Tuning a minibinder against a phage SGNH esterase domain

The target is an SGNH hydrolase-type esterase domain-containing protein from an uncultured Caudovirales phage: MIDCMIIGDSIAVGTHAFRPECQLVGKGGINTWQFNNTFNVELLNARTVIISLGSNDHRYLKTNQELIRVRGRIHVDAKVYWILPAGNLKASEVDIETVQEMIRKLAKTMGDTVVEIKGLSPDGIHPSGAGYRQIVRDTR

The starting binder has 71 residues: MDEEEDLADLFDGDGEDLEELIREFEDDIKYYARRAERSDDPEQYEENRTLFRRRMRILMILLRAARRGQQ

A model of the two together, with the target as the first chain:
């Protein structure tokens, strides 16, 4: 079991750049279903797990099921941080508020921590450099 | 209450989605339980037991949510 792992989409990739001692499992641009199907053989076996998923989950994706599947691959005693997807995306295919609610409910149920992005880049989705540093501070 | 009620809300009354997930977790639990029973060394045993525990906790929550939906 390793000390920390960062999993998920482009925000996970970016967070890993600011915290390279953690192992990265993920890929830019993926949604939660893609994560579960692309990295289905990866062991998510870490004492701390930092998760960024949901920003690319279009509304007809069963995100609630996919998030529960992700959490089921993580040690019950792990310290888990969920990076909450940011912004109100213009894309009609992503209902970010619904995804945020799913993450908050799952995190509450599992005793996990939700981390909000406090600094955003101009696209309103990805953290700024200051935002990534804040995420690293809030997930130690 | 708490964890069970929150997760039940995630399925918004779609019992088929919840039952599908329950079956998946039940199958996983059986698989890891069998692998733990067949393990030849302590490290393999503990790995499979850990995978079993991860799935079991969530399964119990899902089963309680399903019971409330059927009531």
């Amino acid at each position: 079991m390793i000390d920390c792992m960062i999993i998920g989409d482009s925000i996970a990739v970016g967070t890993h750049a600011f915290r390279p001692e953690c192992q990265l499992v993920g890929k830019g641009g993926i949604n939660t279903w893609q994560f579960n199907n692309t990295f289905n053989v990866e062991l998510l076996n870490a004492r701390t797990v930092i998760i960024s998923l949901g920003s690319n989950d279009h509304r007809y994706l069963k995100t609630n099921q996919e998030l529960i599947r992700v959490r089921g691959r993580i040690h019950v005693d792990a310290k888990v941080y969920w990076i909450l997807p940011a912004g109100n995306l213009k894309a009609s295919e992503v209902d970010i508020e619904t995804v945020q609610e799913m993450i908050r409910k799952l995190a509450k149920t599992m005793g996990d921590t939700v981390v909000e992005i406090k600094g955003l880049s101009p696209d309103g989705i990805h953290p700024s450099g200051a935002g990534y540093r804040q995420i690293v501070r809030d997930t130690r | 209450m708490d964890e069970e009620e929150d997760l039940a809300d995630l399925f918004d009354g779609d019992g088929e989605d919840l039952e599908e997930l329950i079956r998946e977790f039940e199958d996983d639990i059986k698989y890891y339980a069998r692998r733990a029973e067949r393990s030849d060394d302590p490290e393999q045993y503990e790995e499979n037991r850990t995978l079993f525990r991860r799935r079991m906790r969530i399964l119990m929550i899902l089963l309680r949510a399903a019971r409330r939906g059927q009531q």

Three binder helices cover the site. Helix 1 sets L7, L10 and F11 against a target patch that includes I68, K105 and T109. Helix 2 rests L21 on target I68 and R69, while D17 and E24 form salt bridges with target K62 and R69. Helix 3 runs from the target's loops around N45 and H75 to its M110.

All structures here, and all verdicts on whether binding rises, falls or holds, are computed rather than measured. Each trial alters the best binder so far, called the working design.

Trial 1. Binding-wise, the L7->Y/L21->F/R55->T/R57->I variant is predicted to be impaired. It has no reliable pose. Both leucines originally touch target I68, so aromatic rings may crowd that spot, though no single change can be blamed.

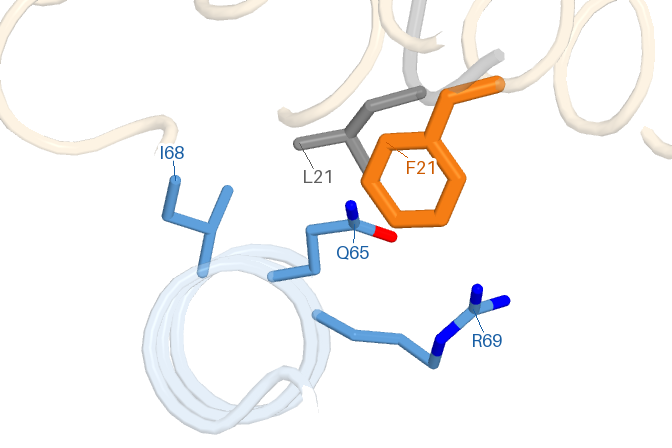
L21->F beside target Q65, I68 and R69, with the old side chain gray, the new one orange and the target blue. Here and below, any dashes link polar atoms that lie close in one sampled model; only those that persist from model to model count as bonds in the text.

Trial 2. Following L10->W/L21->D/E24->Q/R57->W, the complex shows impaired predicted binding. Its geometry is uncertain, but aspartate would bring a charge to the target's hydrophobic I68, and glutamine cannot keep the salt bridge to target R69.

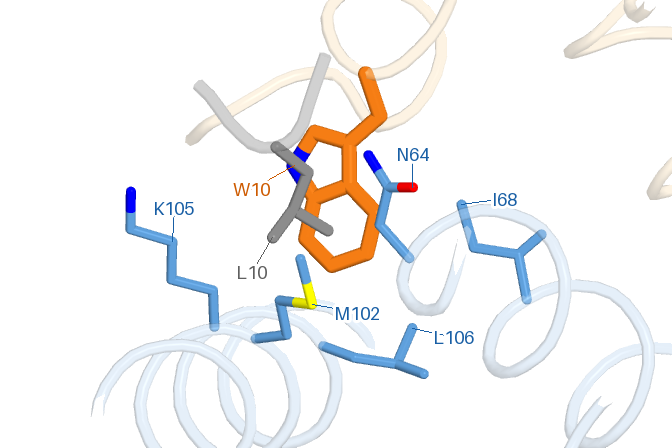
L10->W among target N64, I68, M102, K105 and L106.

Trial 3. The L18->A/E24->P variant's computed affinity sinks below that of the working design. No clear pose emerges. Binder L18 has no lasting target contact to lose, whereas proline removes the charge facing target R69 and may bend helix 2.

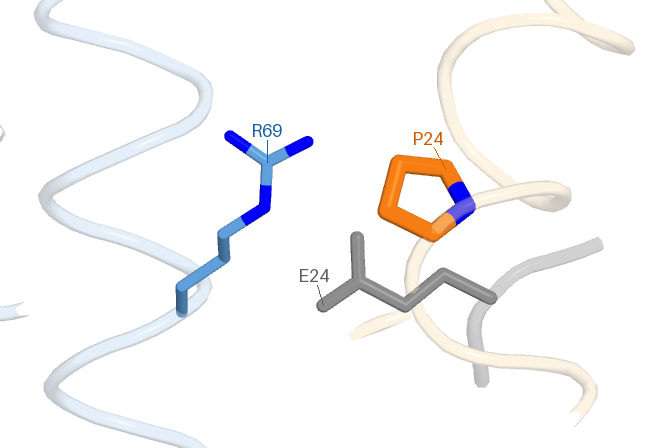
E24->P near target R69, overlaid on the earlier pose.

Trial 4. As a result of E3->N/R54->I/I58->R, modelled affinity decreases. The variant cannot be placed reliably. Isoleucine lacks the hydrogen-bonding side chain that binder R54 offers target N45 and R73, and a charge at 58 may sit poorly on target M110.

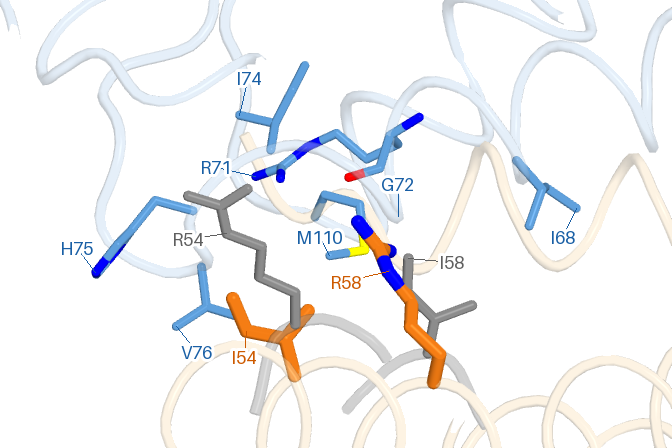
R54->I/I58->R overlaid on the earlier pose, near target R71, I74, H75 and M110.

Trial 5. If L10->V/E24->K/R55->E/I58->L is tested, it is expected to come out behind the working design. The new contacts are unresolved. Valine may fall short of target M102 and K105, while lysine would face a like charge in target R69.

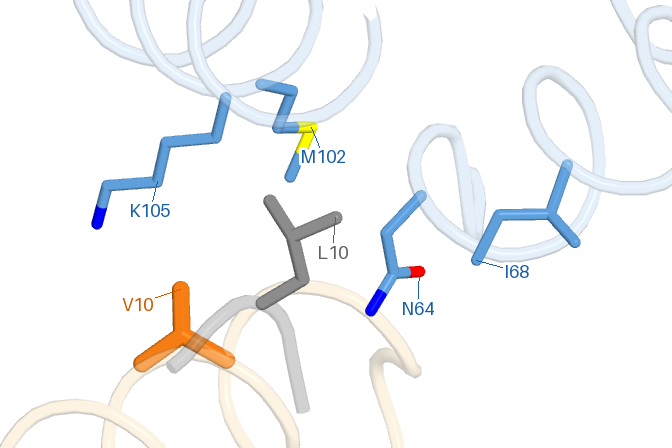
L10->V overlaid on the earlier pose, with target N64, I68, M102 and K105.

Trial 6. With E3->P/I61->L, predicted binding goes up sharply. Position 3 loses its backbone hydrogen bond to target T109 as binder D6 gains one, and L61 touches target T109 and M110 just as isoleucine does. Proline may suit the start of a helix and leucine its middle, but the contacts hardly explain so large a gain. Both changes are kept.

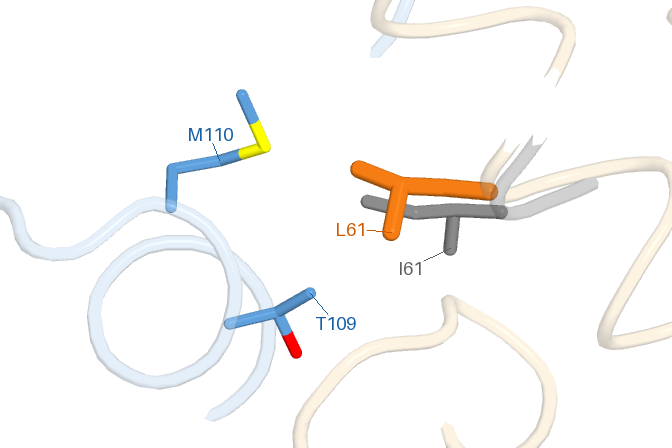
I61->L against target T109 and M110.

Trial 7. The L10->Y/F11->Y/E24->A/R55->Q variant is predicted to be severely impaired. No dependable pose remains. The tyrosines would add hydroxyls to the hydrophobic cluster around target I68, and alanine gives up the pairing with target R69.

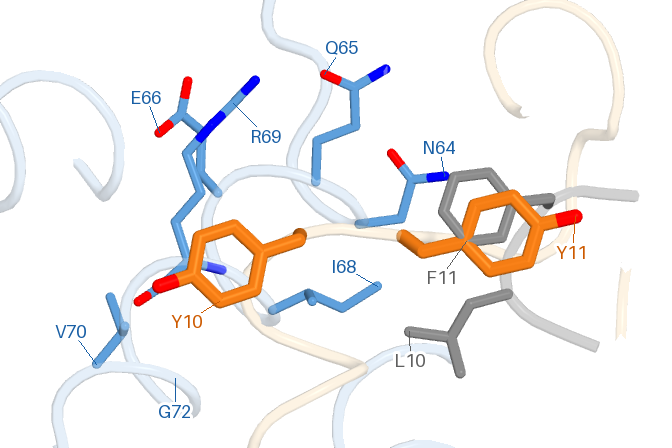
L10->Y/F11->Y overlaid on the earlier pose, near target N64, Q65, I68 and R69.

Trial 8. Following D17->E/I58->M, the complex shows much weaker computed binding. Position 17 trades its salt bridge with target K62 for a hydrogen bond to target N64. Methionine keeps target M110 and also reaches I68 and R71. The lost charge pair may outweigh that extra packing.

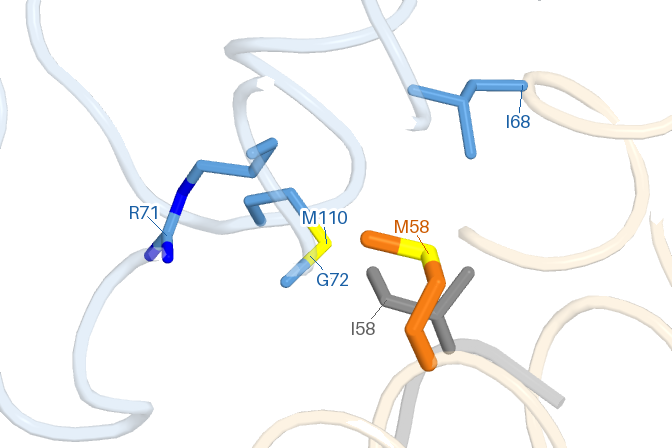
I58->M among target I68, R71, G72 and M110.

Trial 9. The D6->F/D9->S/R54->H/R68->V variant's predicted affinity rises above that of the working design. Binder F6 lies against target K108, and histidine shifts position 54's hydrogen bonds from target N45 and R73 to the backbone of I74 and V76. Binder S9 preserves the contacts with target K105, while V68 stays off the interface. The two rings are plausible contributors, and all four changes carry forward.

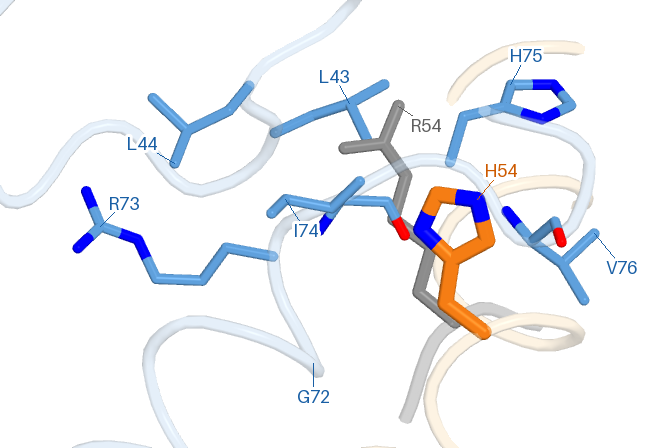
R54->H beside target L43, I74, H75 and V76.

Trial 10. After R35->K/L61->W, modelled affinity roughly holds. Lysine retains the salt bridge to target E42, and tryptophan touches target T109 as well as M110. The added bulk seems tolerated without helping, so neither change is kept.

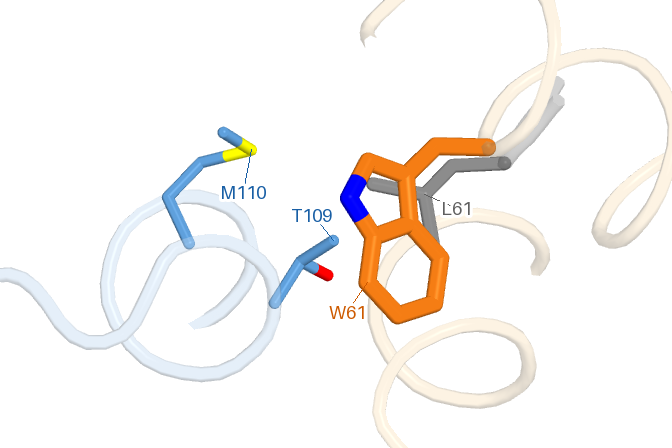
L61->W against target T109 and M110.

Trial 11. If L51->R/R57->S is tested, it is expected to finish far ahead of the working design. Arginine keeps leucine's contact with target L43 and adds a hydrogen bond to the backbone of V41, which may anchor helix 3 to that loop. Serine still touches target V76 but loses the hydrogen bond to it. Both join the working design.

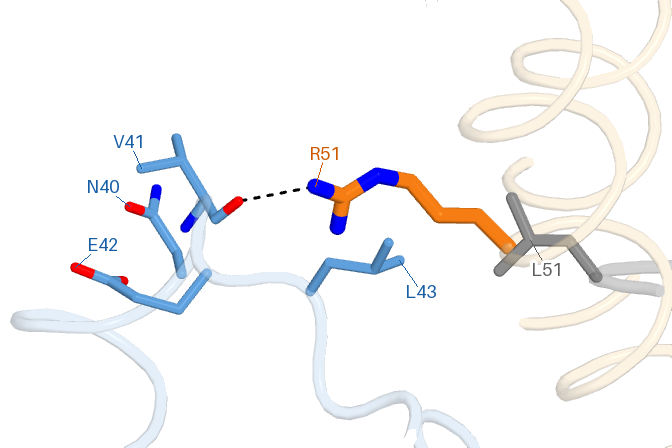
L51->R beside target N40, V41, E42 and L43.

Trial 12. With L21->M/E24->A/R55->H/L62->A, predicted binding goes down steeply. The pose becomes uncertain. Alanine again leaves target R69 without its acidic partner, and methionine may fit target Q65, I68 and R69 less well than leucine.

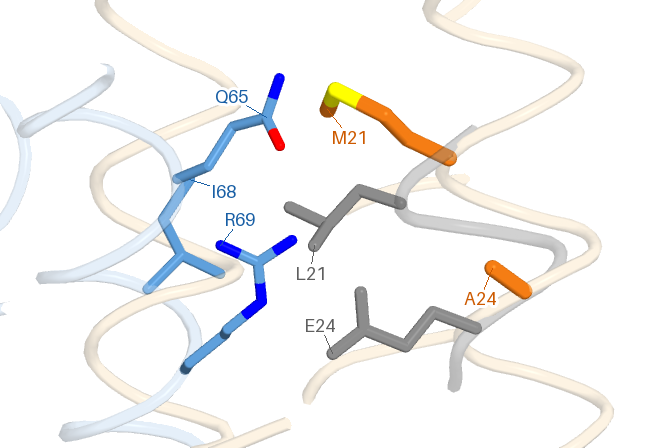
L21->M/E24->A overlaid on the earlier pose, with target Q65, I68 and R69.

Trial 13. Binding-wise, the D2->T/E47->D/I58->M variant is predicted to be improved. Binder T2 makes no stable contact, and D47 only grazes target L43. Methionine adds target I68 to isoleucine's contacts with R71, G72 and M110, a likely source of the gain. That casts suspicion on D17->E in trial 8, although the surrounding sequence differs. All three changes are kept.

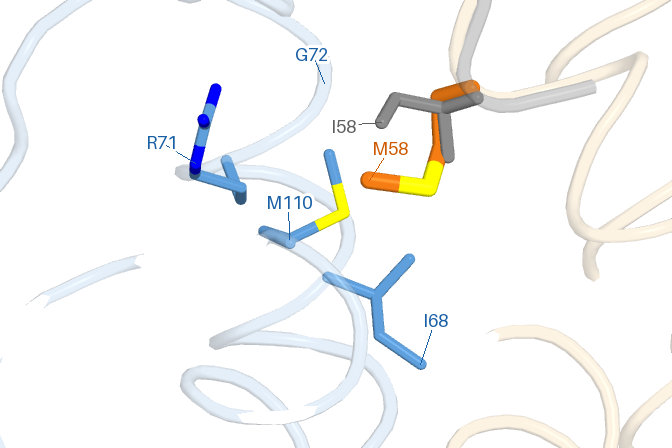
I58->M with target I68, R71, G72 and M110.

Trial 14. Following H54->V/M58->Q, the complex shows greatly impaired modelled binding. It has no trustworthy pose. Valine's side chain cannot replace histidine's hydrogen bond to the backbone of target R73, and glutamine is probably too polar for target I68 and M110.

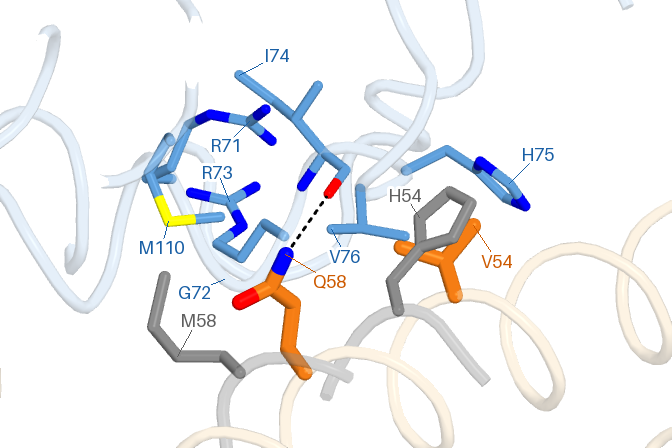
H54->V/M58->Q near target R71 through V76 and M110.

Trial 15. The L7->A/E24->K variant's computed affinity falls below that of the working design. Alanine loses target I68 and only brushes T109. Lysine hydrogen-bonds to target Q65, but puts a positive charge beside R69 in place of a salt bridge. A new pairing of binder E20 with target K62 apparently cannot compensate.

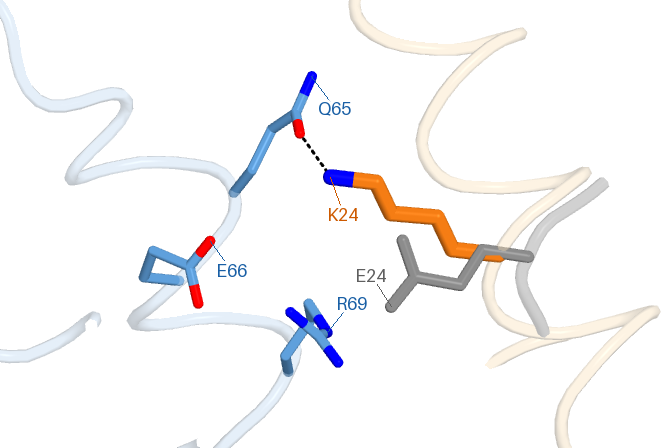
E24->K beside target Q65, E66 and R69.

Trial 16. As a result of E24->W/R51->V/R55->P, predicted affinity decreases greatly. Tryptophan lies on target R69 and R73 without glutamate's salt bridge, and valine lets go of target V41 and L43. Proline loses the backbone hydrogen bond to target G72 and may distort helix 3.

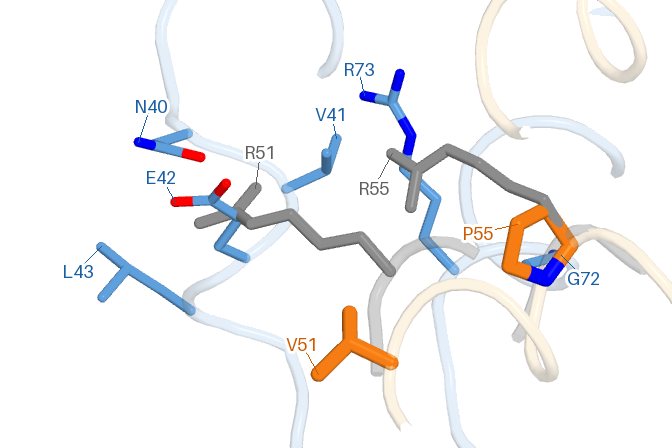
R51->V/R55->P near target V41, L43, G72 and R73.

Trial 17. If D27->S/Q44->E/M60->I is tested, it is expected to come out about level with the working design. None of these positions consistently touches the target before or after, which probably explains the result. The changes are dropped.

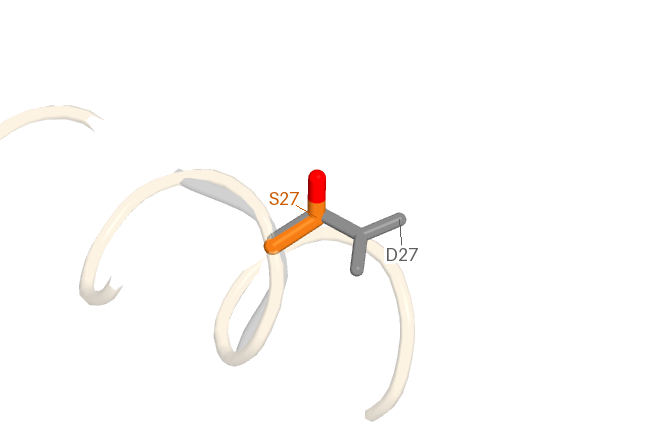
D27->S, with no target residue close enough to draw.

Trial 18. With F11->L/D17->E/L21->F/E24->I, computed binding goes down a long way. No pose is convincing. Two side chains on target I68 change along with the partners of target K62 and R69, so the causes cannot be separated.

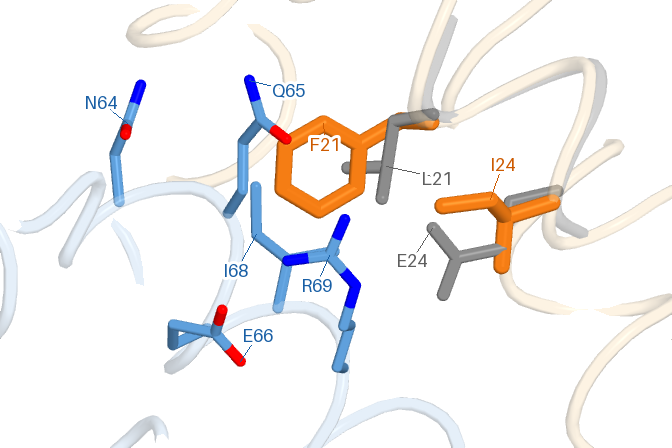
L21->F/E24->I overlaid on the earlier pose, near target Q65, I68 and R69.

The best design comes from trial 13, includes the changes from trials 6, 9 and 11, and is predicted to bind far better than the start: MTPEEFLASLFDGDGEDLEELIREFEDDIKYYARRAERSDDPEQYEDNRTRFRHRMSMLMLLLRAARVGQQ

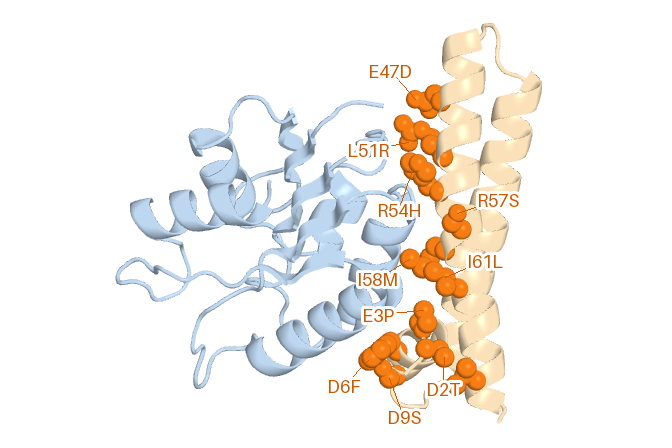
The final complex, with the target pale blue, the binder pale orange and side chains that differ from the start as orange spheres.

The predictions favor a hydrophobic center flanked by polar contacts. Binder L7, L10, F11 and L21 cover the target surface around I68, and M58 spans target I68 and M110. Acidic D17 and E24 meet target K62 and R69. Along the target's loops, the favored side chains both pack and hydrogen-bond to backbone: binder R51 to target V41, and H54 to target R73. Binder P3, F6 and L61 line target K108 through M110, and a small serine suffices at 57.

The predictions discourage removing the acid at binder position 24, lengthening D17, resizing the hydrophobic residues at 7, 10, 11 and 21, or replacing R55. They also disfavor aliphatic residues at 54, polar ones at 58 and prolines in mid-helix. Every trial combines several changes, so each of these single-position preferences remains an inference.